# Shaping a nanobody against a nucleotidyltransferase domain

The target is a polymerase beta nucleotidyltransferase domain-containing protein from Burkholderiales.

Target sequence: MRKTSGVADVLTTALTPLEKQIAVAFIFGSVAQGRESATSDIDVMLIGSLGFDDAVRHLWPLQPSLSREINPQVFSCEQFAARVDEPFFRDVLGKPKLFLIGGNDELAELVGGEP

Starting nanobody, numbered sequentially along the chain: QVQLVESGGGLVQPGGSLRLSCAASGFESLGLDPYRMGWFRQAPGQGLEAVAAIFVESGSAYYADSVKGRFTISRDNSKNTLYLQMNSLRAEDTAVYYCAALARSRSNPYRFSTYWGQGTLVTVSS

The predicted pose of the binder on its target:
């Protein structure tokens, strides 16, 4: 288990204004896999009723303080569920995740309860 | 390669005005679509802070509280140039101002990257 609690805390705090619009949020990619370096990109999945502009508005300004790129991916619950068989989504779902909002139960519910 | 070149910095008295420009190039040849552009600043001994930003498509603007009503961000799509009109300048506005652009890759639409300029110094003498 790699130490990533500082980044997760910063992101969770920044997402507070959007929390009612977010069903599930998690870090994925190299940070979630514990392979991060000081310059690793932070890949963030955001699933809910929020828009991509909302995510960028709150997350992009954090990049200087974190010294990292933040790559948000934003989908509605319906969009995510409809696309889970695509290569990108299968890759994300099959690898470690660091949850910011919700957890594995909530994610499984979004994909139709058939994890 | 992406280049962001700032200009328009300089020395100005409190209450004065400056207009910063940022000429952007290299996005099209690299298959990149600018999504958001903005200005960040770094005062001596301080970290970078966001000053103003604009979404390329909608033109929706953000301003830090410390600059609202005094600064105006705008963009010329035909020249791919970002501007920051700074009015009623104060000593605390003294900083190096950086242009930044968030761009999406056309070949990997799940990938965004931020590009930075080299900065232009604004000094407001008290």
């Amino acid at each position: 288990m790699r130490k990533t609690s500082g980044v997760a805390d910063v992101l969770t705090t920044a997402l507070t204004p959007l929390e009612k619009q977010i069903a599930v949020a998690f870090i994925f990619g190299s940070v979630a896999q514990g392979r991060e370096s000081a310059t690793s990109d932070i890949d963030v999945m955001l699933i809910g009723s929020l828009g991509f502009d909302d995510a960028v508005r709150h997350l992009w300004p954090l990049q200087p303080s974190l010294s990292r790129e933040i790559n948000p991916q934003v989908f509605s619950c319906e969009q995510f569920a409809a696309r889970v068989d695509e290569p990108f989504f299968r890759d994300v779902l099959g690898k470690p995740k660091l949850f910011l909002i919700g957890g594995n139960d909530e994610l499984a519910e979004l994909v139709g309860g058939e994890p | 390669q992406v280049q962001l070149v700032e200009s328009g910095g300089g020395l100005v008295q409190p209450g004065g005005s400056l207009r910063l420009s940022c000429a952007a190039s290299g996005f099209e040849s690299l298959g990149l679509d600018p999504y958001r552009m903005g200005w960040f600043r770094q005062a001596p001994g301080q970290g970078l802070e966001a000053v103003a930003a604009i979404f390329v498509e909608s033109g929706s603007a953000y301003y830090a509280d410390s600059v609202k009503g005094r600064f105006t961000i705008s963009r010329d799509n035909s020249k791919n140039t970002l501007y920051l009109q700074m009015n009623s300048l104060r000593a605390e506005d003294t900083a190096v101002y950086y242009c930044a652009a968030l761009a999406r890759s056309r070949s990997n639409p799940y990938r965004f990257s931020t590009y930075w300029g080299q900065g232009t110094l604004v000094t407001v003498s008290s």

Nothing here has been assayed: all structures and effects on binding are a model's predictions.

## CDR1 and the CDR3 aromatics

What happens if the binder changes methionine 37 to glutamate, tyrosine 110 to glutamate and phenylalanine 112 to histidine? The calculation strongly disfavors this step and finds no reliable pose. In the starting design, which remains the parent, Tyr110 lies against target Gln73, Phe75, Phe88 and Phe89, while binder Phe112 meets target Phe52. Polar replacements probably suit these largely aromatic surfaces poorly.

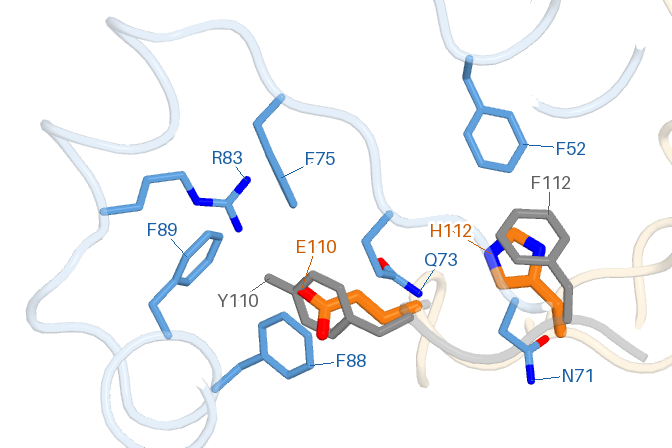
Tyrosine 110 to glutamate and phenylalanine 112 to histidine, overlaid on the parent's pose, with old side chains gray, new ones orange and target residues, including Phe52 and Phe88, blue. Each close-up shows one of several predicted models, with close polar atoms joined by dashes; the description keeps to bonds found in a majority of the models.

How about tyrosine 35 to tryptophan, glycine 38 to alanine and leucine 102 to isoleucine? These are expected to hurt badly. The parent's Tyr35 and Leu102 both touch target Val56, and its Gly38 grazes target Trp60. Added bulk or branching might crowd this patch, but there is no dependable pose to check.

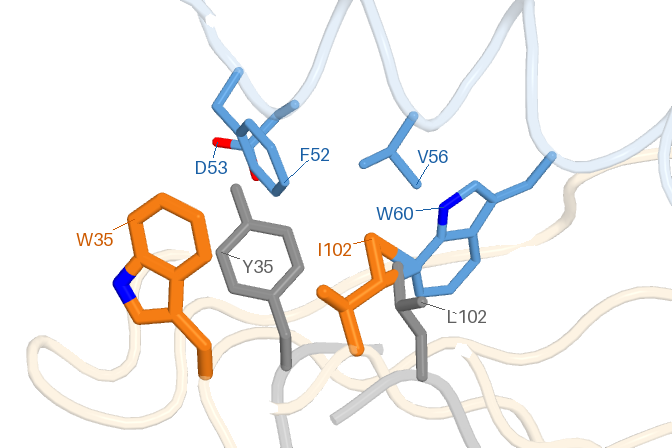
Leucine 102 to isoleucine and tyrosine 35 to tryptophan, near target Phe52, Val56 and Trp60.

And tyrosine 35 to phenylalanine, glycine 38 to leucine and tyrosine 110 to leucine? The set is predicted to greatly destabilize the complex, again leaving the pose uncertain. The binder gives up the hydroxyls that can hydrogen-bond to target Asp53 and Arg83, though crowding at its position 38 could also matter.

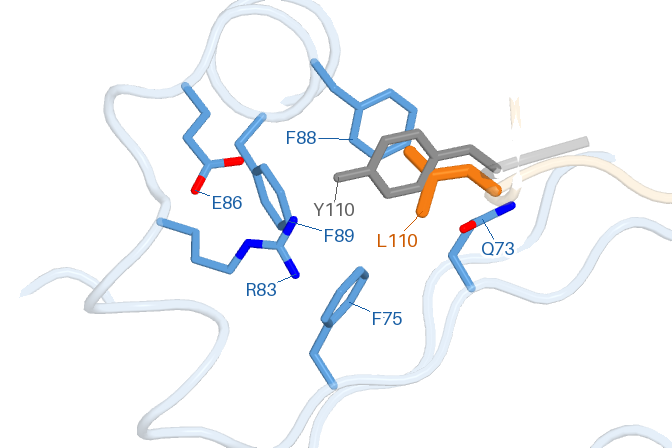
Tyrosine 110 to leucine, overlaid on the parent's pose, near target Gln73, Arg83 and Phe88.

What of alanine 101 to phenylalanine, tyrosine 110 to methionine and phenylalanine 112 to histidine? This is also heavily disfavored, with no trustworthy pose. Binder Ala101 only skims target Trp60, so a ring there may not compensate for replacing two well-engaged aromatics.

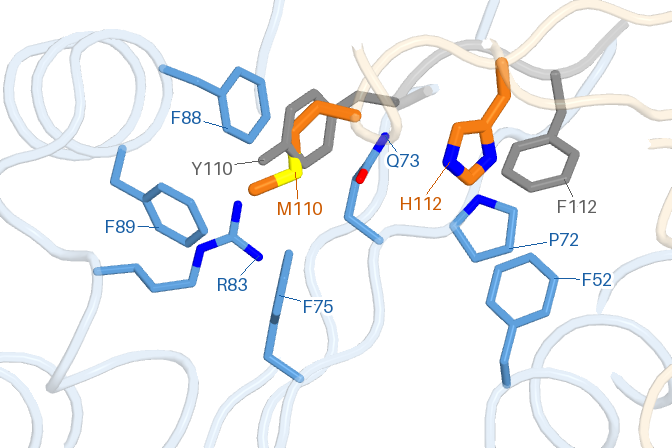
Tyrosine 110 to methionine and phenylalanine 112 to histidine, near target Phe52, Gln73 and Phe88.

## Around target Arg57 and Trp60

How does arginine 36 to leucine fare with tyrosine 62 to asparagine? The calculation favors the pair, which becomes the parent. Binder Arg36 holds a positive charge near target Arg57; leucine removes that likely repulsion and rests against target Val56 and Trp60. Binder Asn62 hydrogen-bonds to target Arg57, where tyrosine has no steady contact. Either substitution could supply the gain.

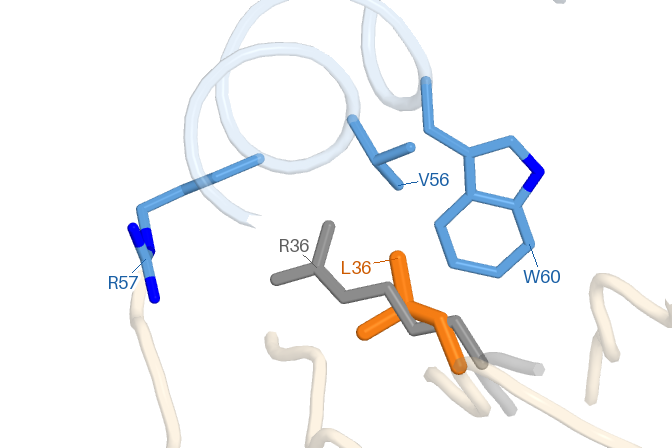
Arginine 36 to leucine, beside target Val56, Arg57 and Trp60.

What follows from phenylalanine 55 to asparagine, asparagine 62 to tyrosine and alanine 101 to isoleucine? They are expected to hurt and are dropped. Binder Asn55 and Tyr62 both hydrogen-bond to target Asp53, but perhaps this cannot repay the loss of the binder's Phe55 ring and its hydrogen bond to target Arg57.

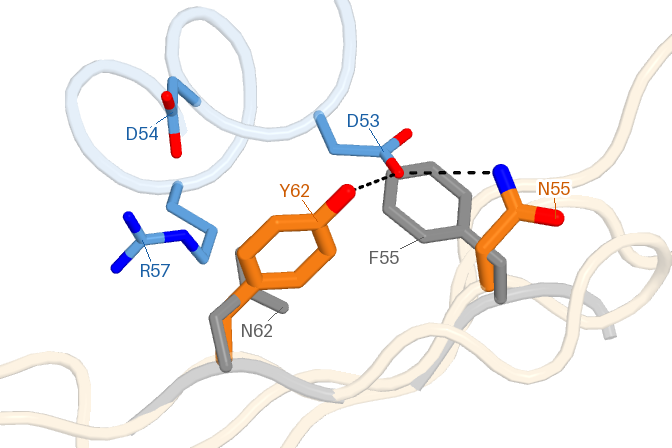
Asparagine 62 to tyrosine and phenylalanine 55 to asparagine, with the parent overlaid on the new pose, near target Asp53 and Arg57.

What if a step combines leucine 102 to phenylalanine, alanine 103 to valine and asparagine 108 to tyrosine? It is predicted to stabilize the complex, and all three carry forward. Binder Phe102 keeps leucine's contacts with target Val56 and Trp60 and also reaches target Phe52 and Pro72. Binder Val103 has no steady partner, and its neighbor in the loop, Tyr108, only brushes target Phe88. Fuller hydrophobic packing is a plausible cause, though not an isolated one.

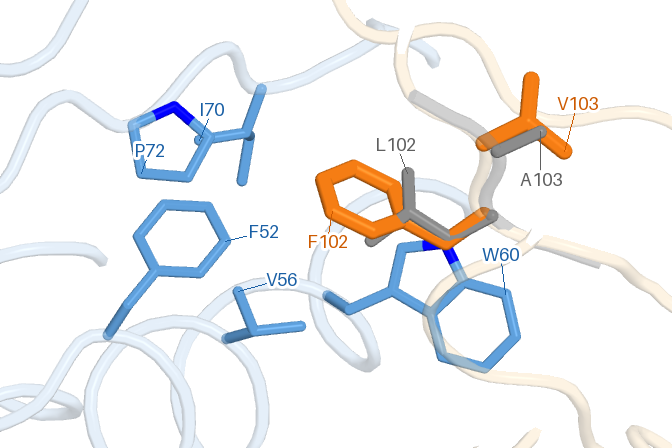
Leucine 102 to phenylalanine and alanine 103 to valine, with target Phe52, Val56, Trp60 and Pro72.

## CDR3 and its neighbors

Where do alanine 101 to aspartate and tyrosine 110 to asparagine lead? The result is strongly disfavored. Binder Asn110 hardly reaches target Gln73, losing tyrosine's backbone hydrogen bond there, its bond to target Arg83 and its contact with target Phe88. Binder Asp101 also brings a possibly unwelcome charge near target Trp60.

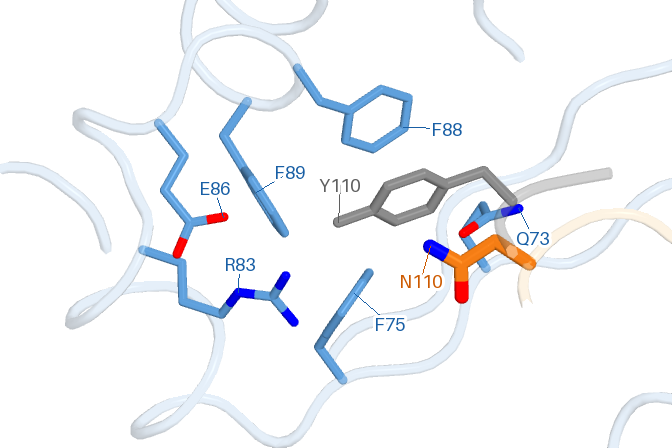
Tyrosine 110 to asparagine, near target Gln73, Arg83 and Phe88.

What about leucine 36 to isoleucine with serine 113 to asparagine? A large destabilization is predicted. Binder Ile36 keeps target Trp60 and adds Val56, while binder position 113 still only grazes target Glu69. Contacts elsewhere are both gained and lost, leaving no clear explanation.

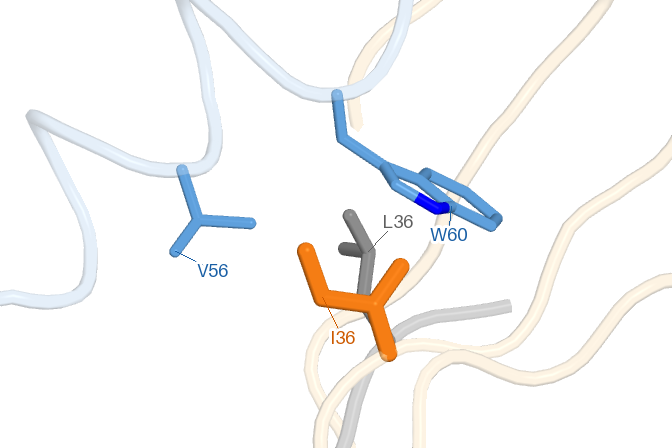
Leucine 36 to isoleucine, beside target Val56 and Trp60.

How do asparagine 62 to glutamate, phenylalanine 102 to methionine and phenylalanine 112 to tyrosine compare with the parent? They are expected to hurt considerably. Yet binder Glu62 forms a salt bridge with target Arg57, and the other two keep their partners. The contacts do not explain the loss, and a new salt bridge is evidently no guarantee of progress.

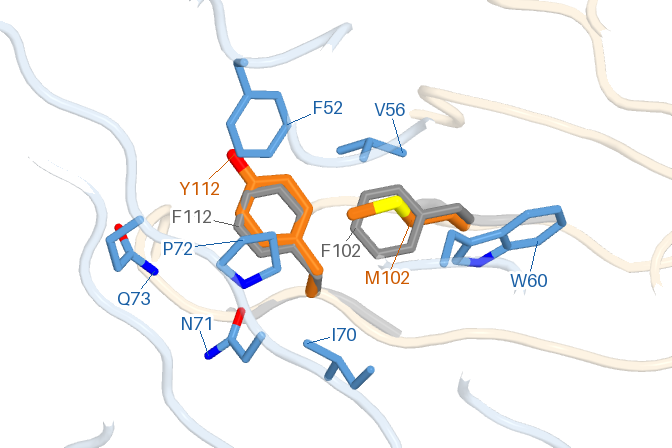
Phenylalanine 102 to methionine and phenylalanine 112 to tyrosine, near target Phe52, Trp60 and Asn71.

What comes of glycine 38 to phenylalanine with alanine 101 to valine? The calculation disfavors them sharply. Binder Phe38 now leans on target Trp60, while binder Val101 loses alanine's faint contact with it. Despite the added packing, a ring may be hard to accommodate in glycine's place.

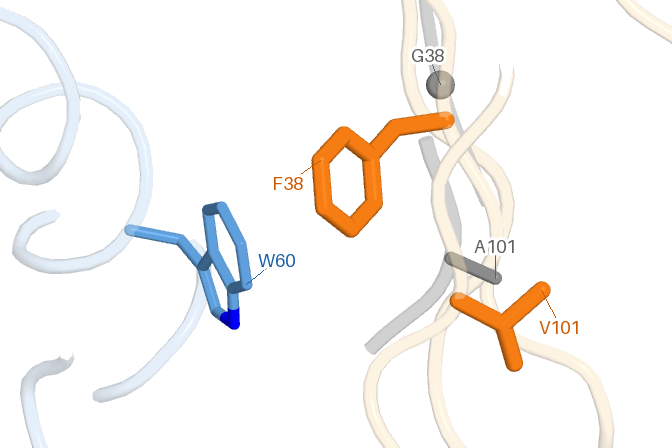
Glycine 38 to phenylalanine and alanine 101 to valine, beside target Trp60.

## In and around the target's Phe52 and Val56 patch

What does tyrosine 35 to leucine do alone? It is expected to help, and gives the new parent. Binder Leu35 stays against target Phe52 but gives up the hydrogen bond to target Asp53. Meanwhile binder Tyr110 gains contact with target Phe89, and binder Phe112 with target Asn71 and Pro72. The smaller side chain may let CDR3 settle closer.

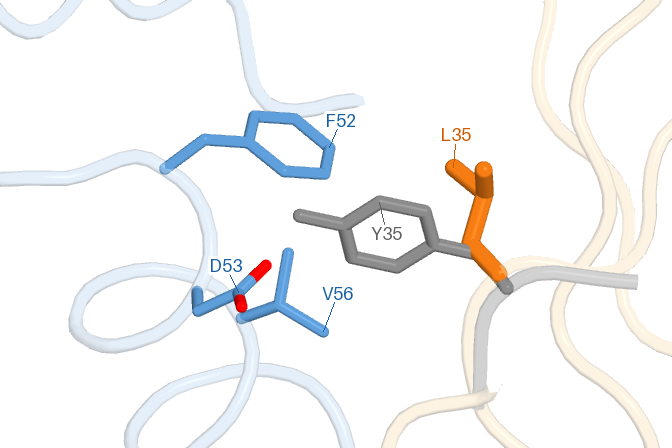
Tyrosine 35 to leucine, near target Phe52, Asp53 and Val56.

And leucine 36 to phenylalanine alone? This substitution is predicted to destabilize the complex severely. The ring keeps target Trp60 and adds target Val56, so lost contacts are not the explanation. Leucine's size and shape may simply fit better.

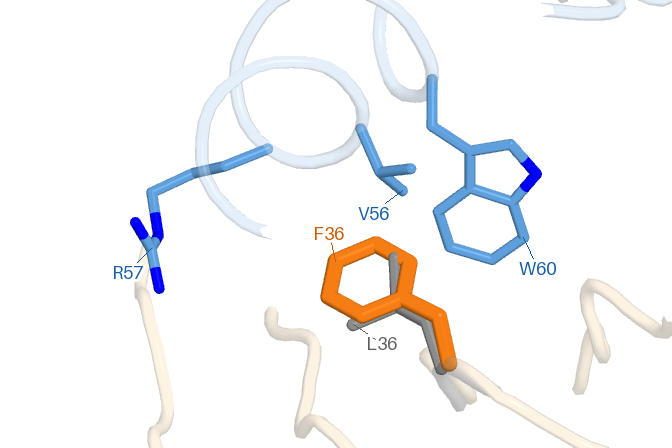
Leucine 36 to phenylalanine, beside target Val56, Arg57 and Trp60.

How does serine 113 to phenylalanine fare? It is expected neither to help nor to hurt appreciably, so the parent stays. Both residues only skim target Glu69, suggesting that this side chain contributes little to the interface.

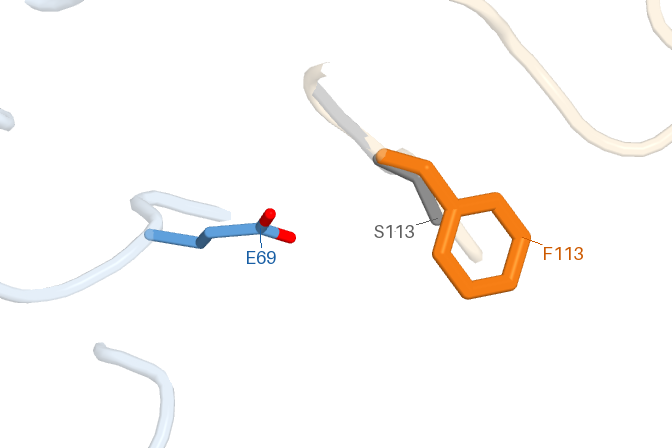
Serine 113 to phenylalanine, near target Glu69.

What happens with phenylalanine 55 to asparagine and valine 103 to alanine? The pair is strongly disfavored. Binder Phe55 spans target Asp53, Val56 and Arg57, whereas asparagine merely brushes the first of these. Binder position 103 has no steady contact either way, making the missing ring the likelier cause.

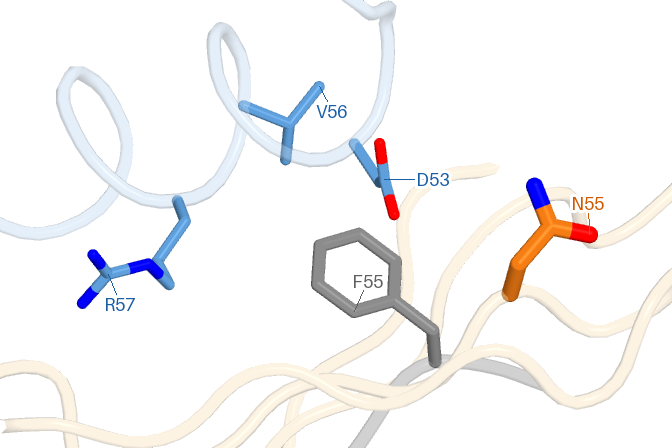
Phenylalanine 55 to asparagine, near target Asp53, Val56 and Arg57.

What of leucine 36 to tryptophan with phenylalanine 102 to tyrosine? Together they are expected to hurt greatly. Binder Trp36 meets target Val56 and binder Tyr102 meets target Phe52, but both positions lose target Trp60. The larger side chains may no longer fit around it.

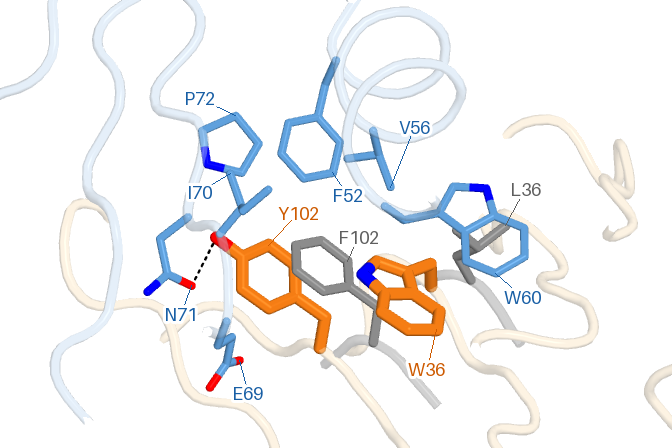
Phenylalanine 102 to tyrosine and leucine 36 to tryptophan, near target Phe52, Val56 and Trp60.

Where do glycine 38 to tyrosine, alanine 53 to tyrosine and phenylalanine 112 to tyrosine take the design? The prediction is a much less stable complex. Binder Tyr38 and Tyr53 engage target Trp60, but binder Tyr112 shifts to target Gln73, losing the backbone hydrogen bond to target Asn71. Framework contacts with target Pro61 and Pro64 also disappear, suggesting that the bulk displaces the binder.

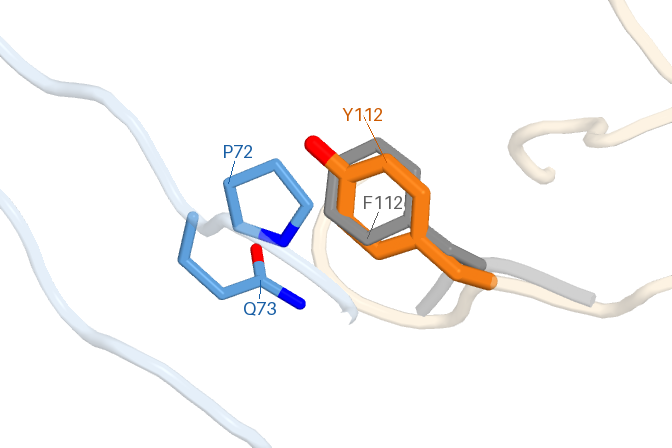
Phenylalanine 112 to tyrosine, with the parent overlaid on the new pose, near target Pro72 and Gln73.

What if the binder reverts leucine 35 to tyrosine and phenylalanine 102 to leucine? The calculation heavily disfavors this step. The hydrogen bond to target Asp53 returns, but binder Leu102 loses target Val56 and Pro72, and binder Tyr110 and Phe112 shed contacts too. Close packing seems to be worth more here than that bond.

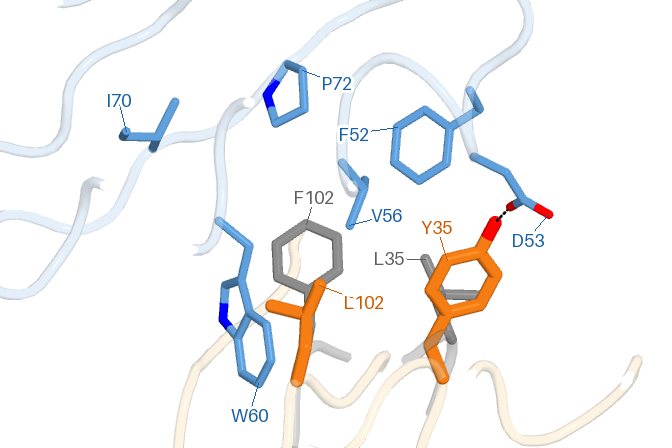
Phenylalanine 102 to leucine and leucine 35 to tyrosine, near target Asp53, Val56, Trp60 and Pro72.

## The whole interface

The best design, strongly favored over the start by the calculation, carries the new residues Leu35, Leu36, Asn62, Phe102, Val103 and Tyr108, and its interface is confidently modelled.

Final sequence: QVQLVESGGGLVQPGGSLRLSCAASGFESLGLDPLLMGWFRQAPGQGLEAVAAIFVESGSANYADSVKGRFTISRDNSKNTLYLQMNSLRAEDTAVYYCAAFVRSRSYPYRFSTYWGQGTLVTVSS

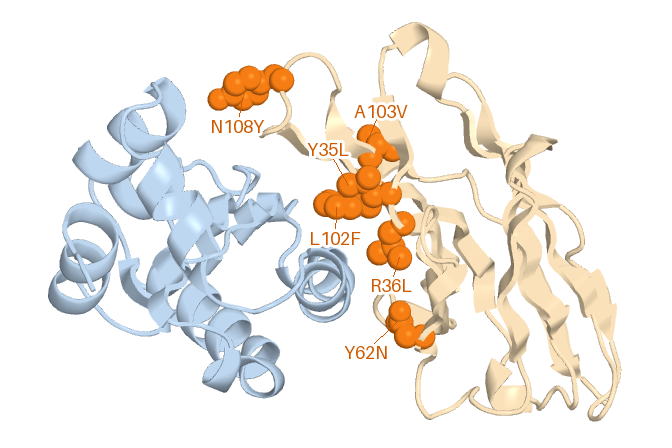
The final complex, with the target pale blue, the binder pale orange and side chains that differ from the start as orange spheres.

The predictions favor a closely fitted hydrophobic cover over target Phe52, Val56, Trp60 and Pro72, supplied by leucines at binder positions 35 and 36 and phenylalanines at 102 and 112. Binder Tyr110 offers a ring to target Phe88 and Phe89 and a hydrogen bond to target Arg83. Beside target Arg57, the favored binder pairs aromatic Phe55 with neutral, polar Asn62. Binder Thr114 hydrogen-bonds to target Trp60, Gln63 and Glu69, and the framework covers target Pro61 and Pro64, though no step tests those binder residues.

The predictions argue against an aromatic ring at binder position 36, and probably a positive charge there. Enlarging binder Gly38 or replacing its Phe55, Tyr110 or Phe112 also looks risky, although that evidence comes only from combined substitutions. On this surface, fit appears to matter more than extra bulk or an added polar bond.